# Antibody Fv design against the addiction module toxin RelE

The target is the addiction module toxin RelE from Gammaproteobacteria: MKKMITIIEFAGFLSQVGNSISPDERDEFITYIANNPEVGDIIPGTGGVRKVRWGSKDKGKSGGVRVIYYFYNESAPIFLLTVYGKGEKENLSPEQKKQISALAQVLKAECKLNRSQHYD

The starting Fv, with VH and VL each numbered sequentially: VH: QVQLVQSGSELKKPGASVRISCKASGYTFTKSVVNWVRQAPGQGLEWMGWINPGNGRPTYAQAFTGRFVFSLDTSVNTAYLQINSLEAGDTAVYYCARSDQYRFFLFEYWGQGTLVTVSS VL: QSALTQPPSASGSPGQSVTISCTGTSSDWMIILVVSWYQQHPGSAPKLIIYEVVKRLSGVPDRFSGSKSGNTASLTVSGLQAEDEADYYCSSTTFSNRLVFGGGTKLTVL

Computed backbone of the complex, before any changes:
Amino acid sequence: MKKMITIIEFAGFLSQVGNSISPDERDEFITYIANNPEVGDIIPGTGGVRKVRWGSKDKGKSGGVRVIYYFYNESAPIFLLTVYGKGEKENLSPEQKKQISALAQVLKAECKLNRSQHYD
Amino acid sequence: QVQLVQSGSELKKPGASVRISCKASGYTFTKSVVNWVRQAPGQGLEWMGWINPGNGRPTYAQAFTGRFVFSLDTSVNTAYLQINSLEAGDTAVYYCARSDQYRFFLFEYWGQGTLVTVSS
Amino acid sequence: QSALTQPPSASGSPGQSVTISCTGTSSDWMIILVVSWYQQHPGSAPKLIIYEVVKRLSGVPDRFSGSKSGNTASLTVSGLQAEDEADYYCSSTTFSNRLVFGGGTKLTVL
Repeated sequence: MKKMITIIEFAGFLSQVGNSISPDERDEFITYIANNPEVGDIIPGTGGVRKVRWGSKDKGKSGGVRVIYYFYNESAPIFLLTVYGKGEKENLSPEQKKQISALAQVLKAECKLNRSQHYD
Repeated sequence: QVQLVQSGSELKKPGASVRISCKASGYTFTKSVVNWVRQAPGQGLEWMGWINPGNGRPTYAQAFTGRFVFSLDTSVNTAYLQINSLEAGDTAVYYCARSDQYRFFLFEYWGQGTLVTVSS
Repeated sequence: QSALTQPPSASGSPGQSVTISCTGTSSDWMIILVVSWYQQHPGSAPKLIIYEVVKRLSGVPDRFSGSKSGNTASLTVSGLQAEDEADYYCSSTTFSNRLVFGGGTKLTVL
């Protein structure tokens, strides 16, 4: 029986998403990633953070974005961490990788311990 | 247009049971969870939990794991809240609310509320 | 106790601005990432007005705005009007998809 999966959009994603894609394109992406949570490649050295390219069917490949997200398993949300346009940067900086890796460690610990089921 | 229409007010004695209905229309009932929210007189909102119409699985908030039962009749697009062994403290308005499909914590559509009064 | 703390009341005169805070506990950093705001007039169901900290729902006047700083999300109502008198609730989710509401703030328009 397929579990319903939810999306949590972090502040880093929310602050950048409007610069990169329309509200309709964002909704299409949310549907896509909810149905394909493991589609993104794991970024080395981040403890399981993934990167996926998303191109609107209406805009072609050059208008696409890269979405940075975390997925633990189907019993936890998909966390959208940040997004950037293809031409804005090619890879995360070492400092950004360090910050994202630290966040991923927190998310993994919360998901693994099931502590959020008993969160006060 | 999305609507959630709830059953009418109930006046009950302690120890009785009550069942509140929430009939959904204007959307695919099995695609979104139905939430239950309690509001005691003059008090704030309390999330009671949700039920997934796609598989019939309820999830209860900690305070509501006992006398409170969520159920469905998908043939009539209706969710139910049953409260057993009513206590005076169960006097409240009970709302159903539909979540957004992928952001389960966003309650865009609400029923009108059902007042349950428990009095000797 | 709710994991989200709101002041029980706030007030302002017509035309002024009022800010309502929503503060998580020091161990609940989730609220700084995802916060929604609901408006409830007496006798009515709550209405979603702000989601994801800053996003207004379609049809909500732009005098309603959301923000965050540190462990506190804020709803600001500028250009206060009489119809803004209502109860306001913040909400957030936990990592296990459980929802929590703040205690609510009664906004009075003087």

All structures and outcomes here are computed predictions rather than measurements.

## Trial 1: VH Y to A at position 102, VL S to Q at position 96

This pair is predicted to underperform the starting design, which remains the running best. The changes remove an aromatic ring from CDR-H3 and lengthen a polar side chain in CDR-L3. Neither design settles into a reliable pose, so contacts cannot explain the difference.

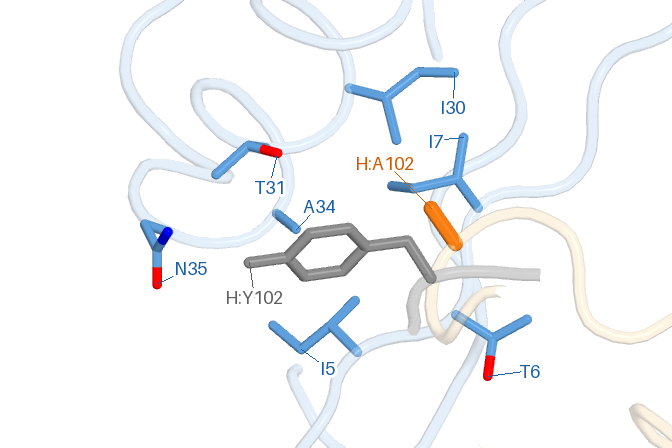
VH Y to A at position 102 is shown near target I30, T31 and A34, with the old side chain gray, the new one orange and target residues blue. Throughout, dashed lines are the polar contacts of just the one model drawn; the text follows the consensus of the predictions, so the two can differ.

## Trial 2: VL I to L at position 32, VL F to V at position 95

These changes appear to boost predicted binding greatly, and both are carried forward. The Fv now takes up a defined pose, with VL V95 of CDR-L3 resting against target F79, L107 and E110. A compact hydrophobic side chain may fit between this strand and helix better than a ring does. VL L32 in CDR-L1 makes no persistent contact, but the changes arrive together and neither can take sole credit.

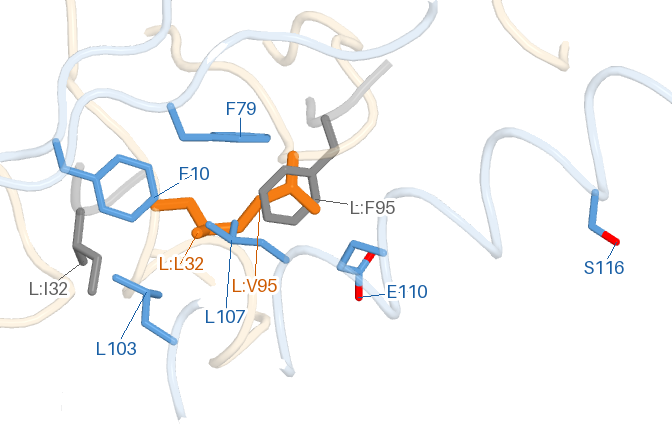
VL F to V at position 95 and I to L at position 32 are shown with target F10, F79, L107 and E110.

## Trial 3: VH R to N at position 103

For the VH N103 variant, the predicted result is a large loss relative to the running best. VH R103 in CDR-H3 forms a salt bridge with target E9, despite lying near the positive target R26. With asparagine, the pose becomes uncertain. The shorter, neutral side chain cannot form that bridge, which suggests that pairing with E9 outweighs any repulsion from R26.

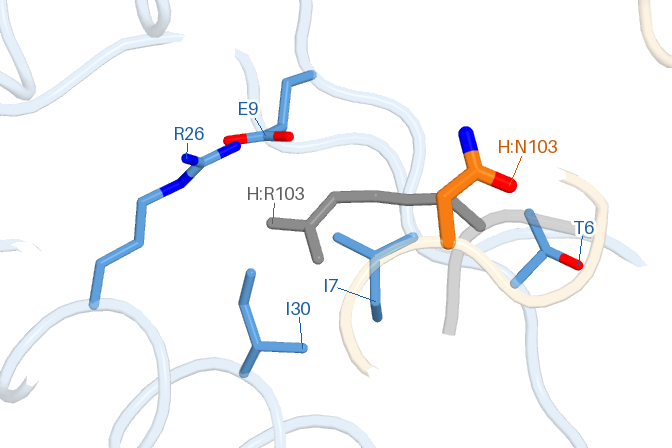
VH R to N at position 103 is shown with target E9, R26 and I30.

## Trial 4: VH V to I at position 33, VH F to R at position 104

With both changes applied, binding is expected to be sharply reduced. VH V33 in CDR-H1 leans on target M4, while VH F104 covers target M4, I5 and T6 and makes a backbone hydrogen bond to T6. The variant has no dependable pose. A charge on this largely nonpolar stretch is a plausible cause, though the larger VH I33 could also crowd M4.

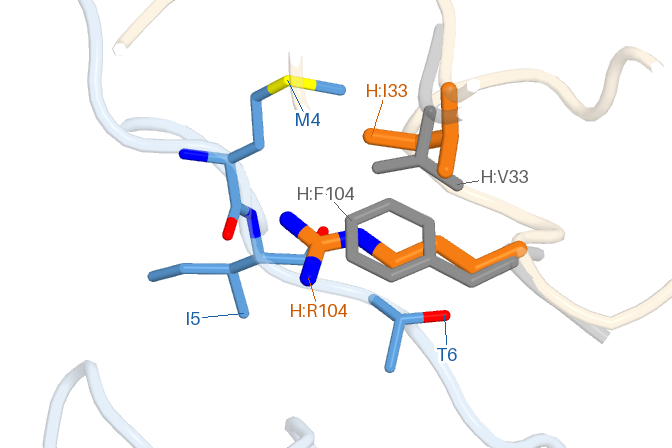
VH F to R at position 104 and V to I at position 33 are overlaid on the earlier pose beside target M4, I5 and T6.

## Trial 5: VH P to Y at position 53, VL L to V at position 32

This form of the binder is predicted to grip the target far less tightly. VH P53 in CDR-H2 only grazes target M4, and VL L32 has no lasting contact, yet replacing them leaves the pose unresolved. The contacts do not explain this. Losing proline's rigidity or introducing a beta-branched valine might reshape either loop.

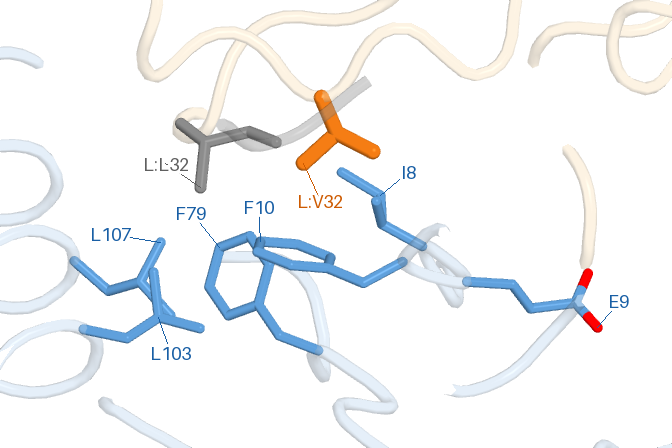
VL L to V at position 32 is shown near target I8, E9 and F10.

## Trial 6: VH Y to S at position 102

Following this change, the modelled complex is much less stable. In the running best, VH Y102 makes backbone hydrogen bonds with target strand residues T6 and I7 and lies against I30, T31 and A34 on a target helix. With serine, no clear pose remains. Serine keeps a hydroxyl and can make the same backbone bonds, so the missing ring probably matters.

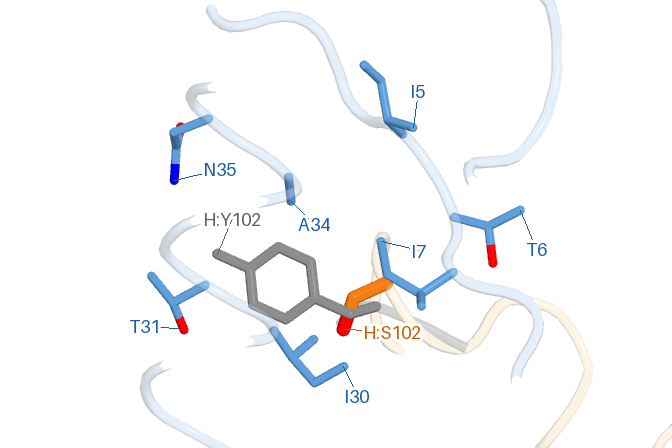
VH Y to S at position 102 is overlaid on the earlier pose with target T6, I7, I30, T31 and A34.

## Trial 7: VH Y to W at position 102, VH F to V at position 104

This combination is predicted to fall far short of the running best. VH Y102 and F104 both engage target T6, with their other contacts on the helix and the M4–I5 loop respectively, and the variant cannot be placed reliably. Tryptophan may be too bulky for the helix face, or valine too small to cover the loop.

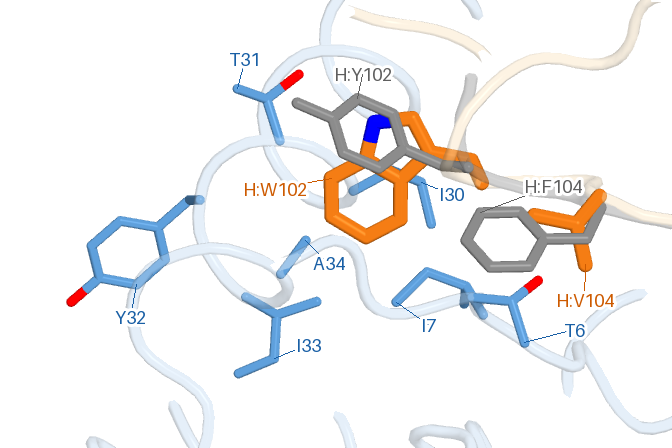
VH Y to W at position 102 and F to V at position 104 are overlaid on the earlier pose near target T6, I7, I30 and A34.

## Trial 8: VL I to L at position 31, VL V to F at position 34

These CDR-L1 changes appear to compromise predicted binding severely. VL I31 has no consistent contact, VL V34 just brushes target E9 and L14, and the variant lacks a settled pose. Such light contacts explain little, although a phenyl ring may need more room than position 34 offers.

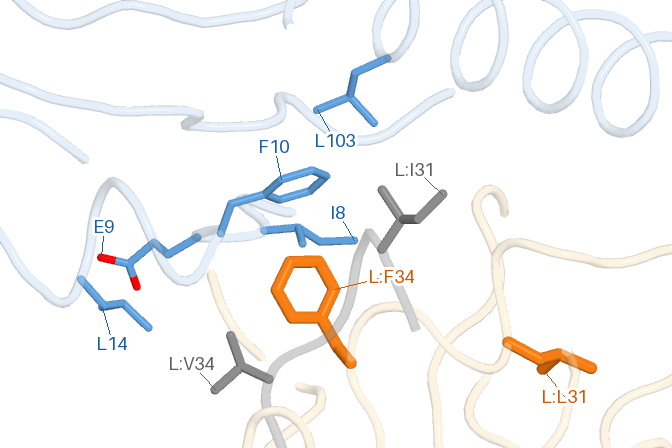
VL V to F at position 34 and I to L at position 31 are shown with target E9, F10 and L14.

## Trial 9: VH Y to R at position 102, VH R to L at position 103

The computed result for this variant is a large loss of binding. The changes remove both the ring on the target helix and the side chain that pairs with target E9, and no reliable pose survives. Moving the positive charge one position earlier does not compensate, perhaps because neighboring side chains in an extended segment point different ways.

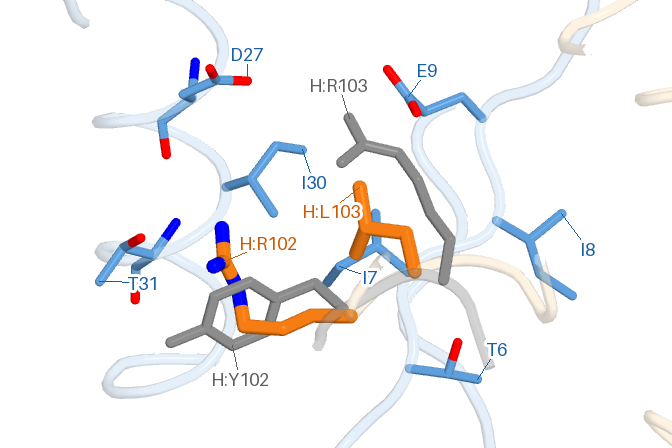
VH Y to R at position 102 and R to L at position 103 are overlaid on the earlier pose with target E9, I30 and T31.

## Trial 10: VH Y to K at position 102

With VH K102 in place, predicted binding is greatly reduced. The pose that sets tyrosine against target I30, T31 and A34 gives way to an uncertain one. Lysine has length, but its flexible chain and charged tip are probably poor substitutes for a flat ring on this uncharged patch.

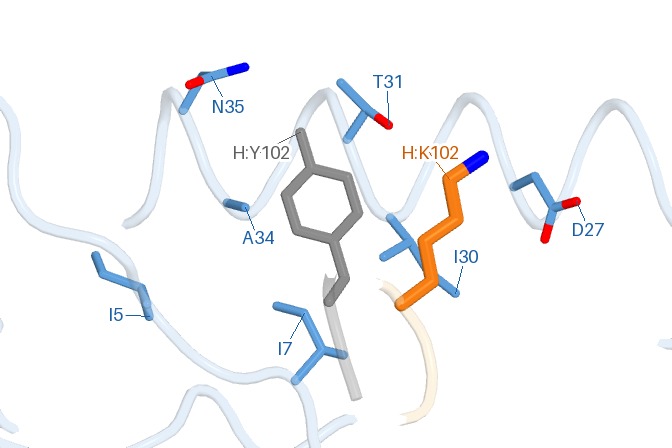
VH Y to K at position 102 is shown with target D27, I30, T31 and A34.

## Trial 11: VH Y to F at position 102, VH F to L at position 104

This form is expected to hold the target much less tightly. Both changes are conservative, yet the pose supporting the contacts with target M4 through I7 and the helix is no longer dependable. Either the hydroxyl of VH Y102 or the ring of VH F104 may be needed, and this trial cannot separate them.

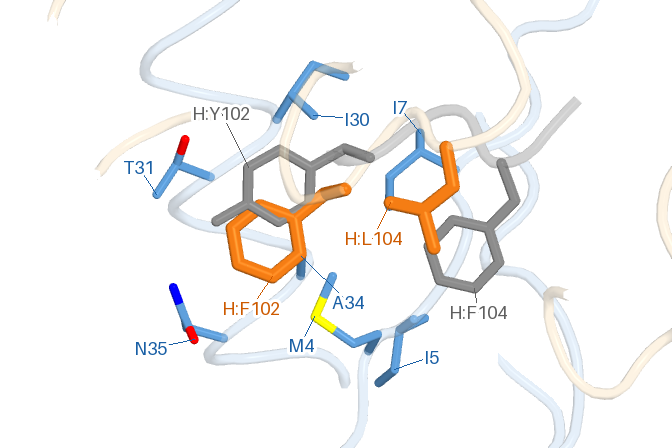
VH Y to F at position 102 and F to L at position 104 are shown with target M4, I5, I30 and A34.

## Trial 12: VH S to N at position 32, VH Y to I at position 102

After these changes, the predicted complex is far less stable. VH S32 in CDR-H1 only skims target M4, whereas VH Y102 spans the target strand and helix. The variant finds no firm pose. The earlier single changes at position 102 make the lost tyrosine the likelier cause, though VH N32 may contribute.

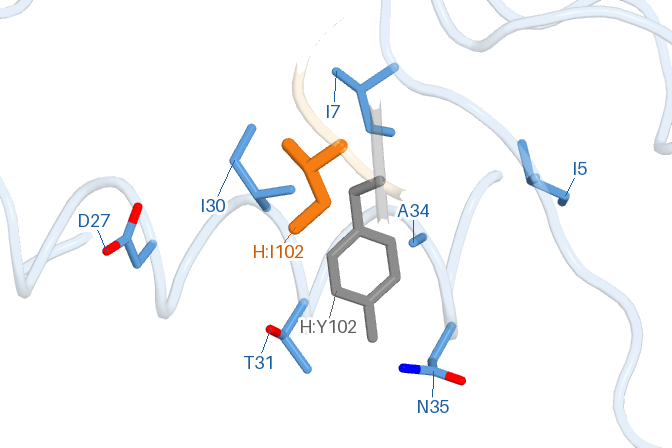
VH Y to I at position 102 is overlaid on the earlier pose near target I7, I30, T31 and A34.

## Trial 13: VH Y to L at position 102

The VH L102 variant is predicted to trail the running best by a wide margin. Its pose is unresolved, so none of tyrosine's contacts can be counted on. This isolated change suggests that hydrophobicity alone is insufficient against target I30, T31 and A34, and that tyrosine's shape, reach or hydroxyl also matters.

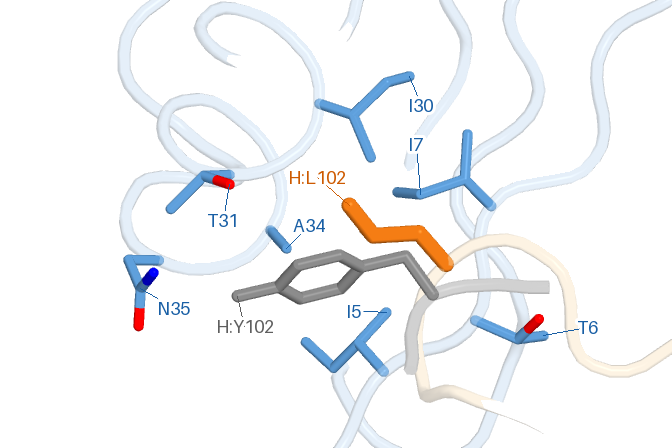
VH Y to L at position 102 is overlaid on the earlier pose with target I7, I30, T31 and A34.

## Trial 14: VH G to R at position 54, VH R to K at position 57

These CDR-H2 changes appear to weaken predicted binding, although a pose is retained. VH G54 grazes target M1 and M4, while R54 packs against M4. VH position 57 makes no lasting contact with either side chain. The added packing does not account for the loss; the loop may prefer glycine's flexibility, or arginine may be unwelcome near target K2 and K3.

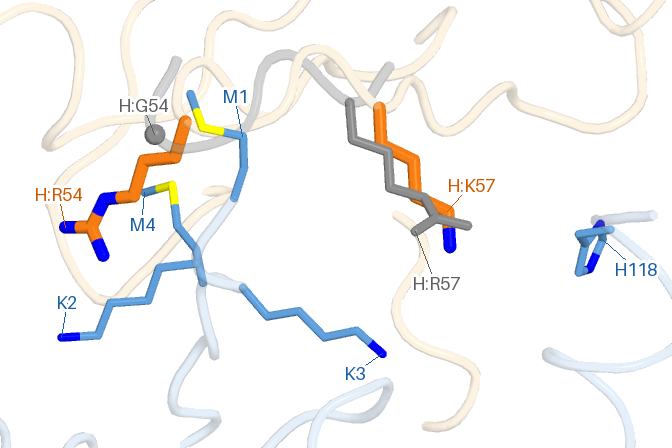
VH G to R at position 54 and R to K at position 57 are shown with target M1, K2, K3 and M4.

## Trial 15: VH K to D at position 31, VH S to H at position 32

For this CDR-H1 variant, the predicted result is a gain over the running best, and both changes are carried forward. VH K31 only brushes target M4, whereas D31 forms a salt bridge with target K2. VH H32 touches M4 as lightly as serine does. The charge reversal plausibly suits the target's lysine-bearing N terminus, though it is not tested alone.

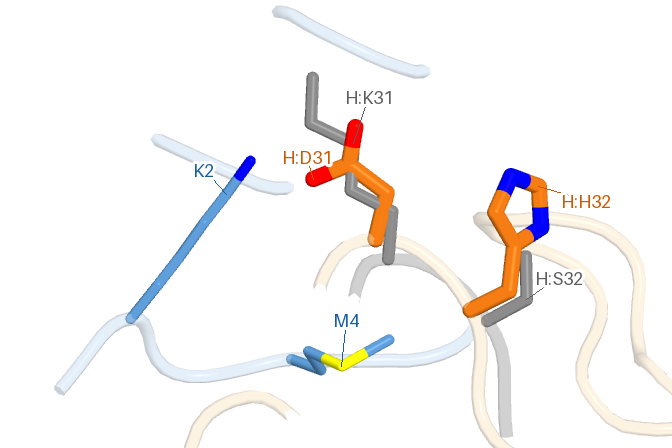
VH K to D at position 31 and S to H at position 32 are shown with target K2 and M4.

## Trial 16: VL V to P at position 34

With VL P34 applied, binding is predicted to be enhanced, and the change is kept. Valine skims target I8 and E9, and proline is similarly light on target E9 and L14. The new contacts arise elsewhere: VL L32 packs against target F10 and forms a backbone-to-backbone hydrogen bond with target A11, while VH R103 adds packing on target I30. Proline may hold CDR-L1 in a shape that seats its neighbors better.

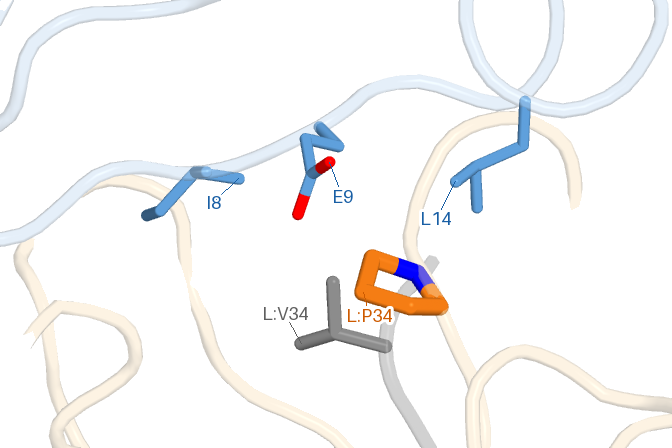
VL V to P at position 34 is shown with target I8, E9 and L14.

## Trial 17: VH P to I at position 53, VH T to N at position 59

This CDR-H2 variant is modelled to grip the target less tightly, so neither change is kept. VH P53 now rests on target M4, a contact that isoleucine does not maintain. VH position 59 grazes target H118 either way.

Elsewhere, VL W29 gains packing on target E110, and VL N97 gains a hydrogen bond to target T6. However, VH Y102 loses its backbone bond to T6, and VH R103 and F104 lose their packing on target I30 and I5 respectively. The loosened CDR-H3 contacts plausibly outweigh the VL gains.

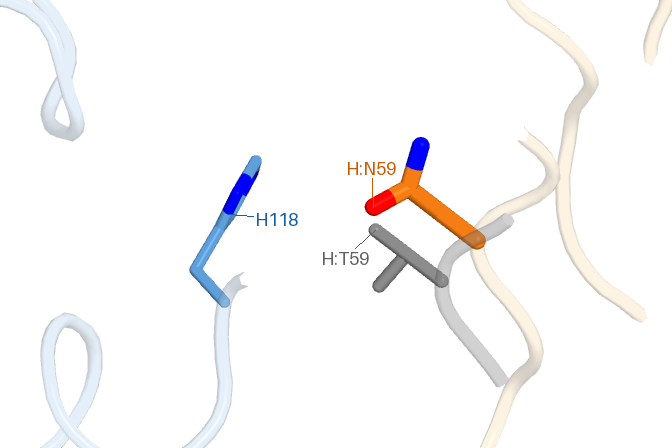
VH T to N at position 59 is shown beside target H118.

## The final design

The overall best comes from trial 16: VH: QVQLVQSGSELKKPGASVRISCKASGYTFTDHVVNWVRQAPGQGLEWMGWINPGNGRPTYAQAFTGRFVFSLDTSVNTAYLQINSLEAGDTAVYYCARSDQYRFFLFEYWGQGTLVTVSS VL: QSALTQPPSASGSPGQSVTISCTGTSSDWMILLPVSWYQQHPGSAPKLIIYEVVKRLSGVPDRFSGSKSGNTASLTVSGLQAEDEADYYCSSTTVSNRLVFGGGTKLTVL

It carries VH D31 and H32 with VL L32, P34 and V95. Its modelled interface is confident, and its predicted binding is far better than that of the start.

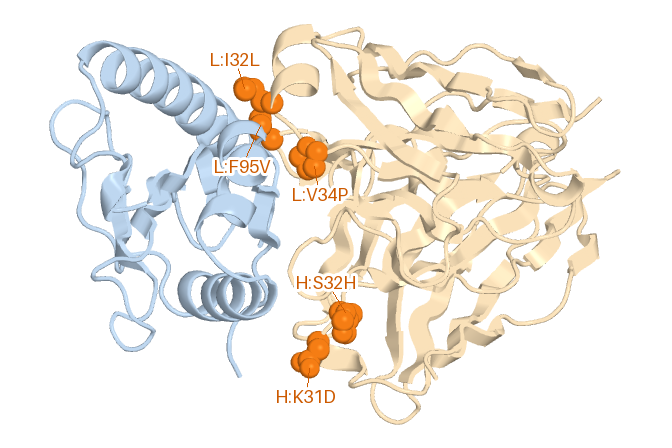
The whole final complex is shown with the target pale blue, the binder pale orange and side chains that differ from the start as orange spheres.

## What the predictions favor against RelE

The predictions favor a CDR-H3 that lies along the target's T6–E9 strand. VH position 102 wants tyrosine, with backbone bonds to the strand and packing on target I30, T31 and A34. VH position 103 wants arginine to pair with target E9. VH F104 covers target M4 through T6 and is worth keeping, though it is only ever replaced alongside another change. VH F105 meets target I8.

On the VL side, the favored design offers hydrophobic side chains to target F10, F79 and the helix from L103 to E110. VL W29, L32, L33 and the compact V95 all meet F10, with P34 probably shaping CDR-L1. VL S96 hydrogen bonds to target E110, and VL E52 forms a salt bridge with target R26.

Near the target's N terminus, the predictions favor keeping VH P53 against M4. They also favor VH D31 with H32, although the bridge to target K2 is not among the final design's firm contacts.

They argue against replacing VH Y102 or neutralizing VH R103. More tentatively, since these changes come in pairs, they discourage bulk at VL position 34 and substitutions at VH positions 53 and 54.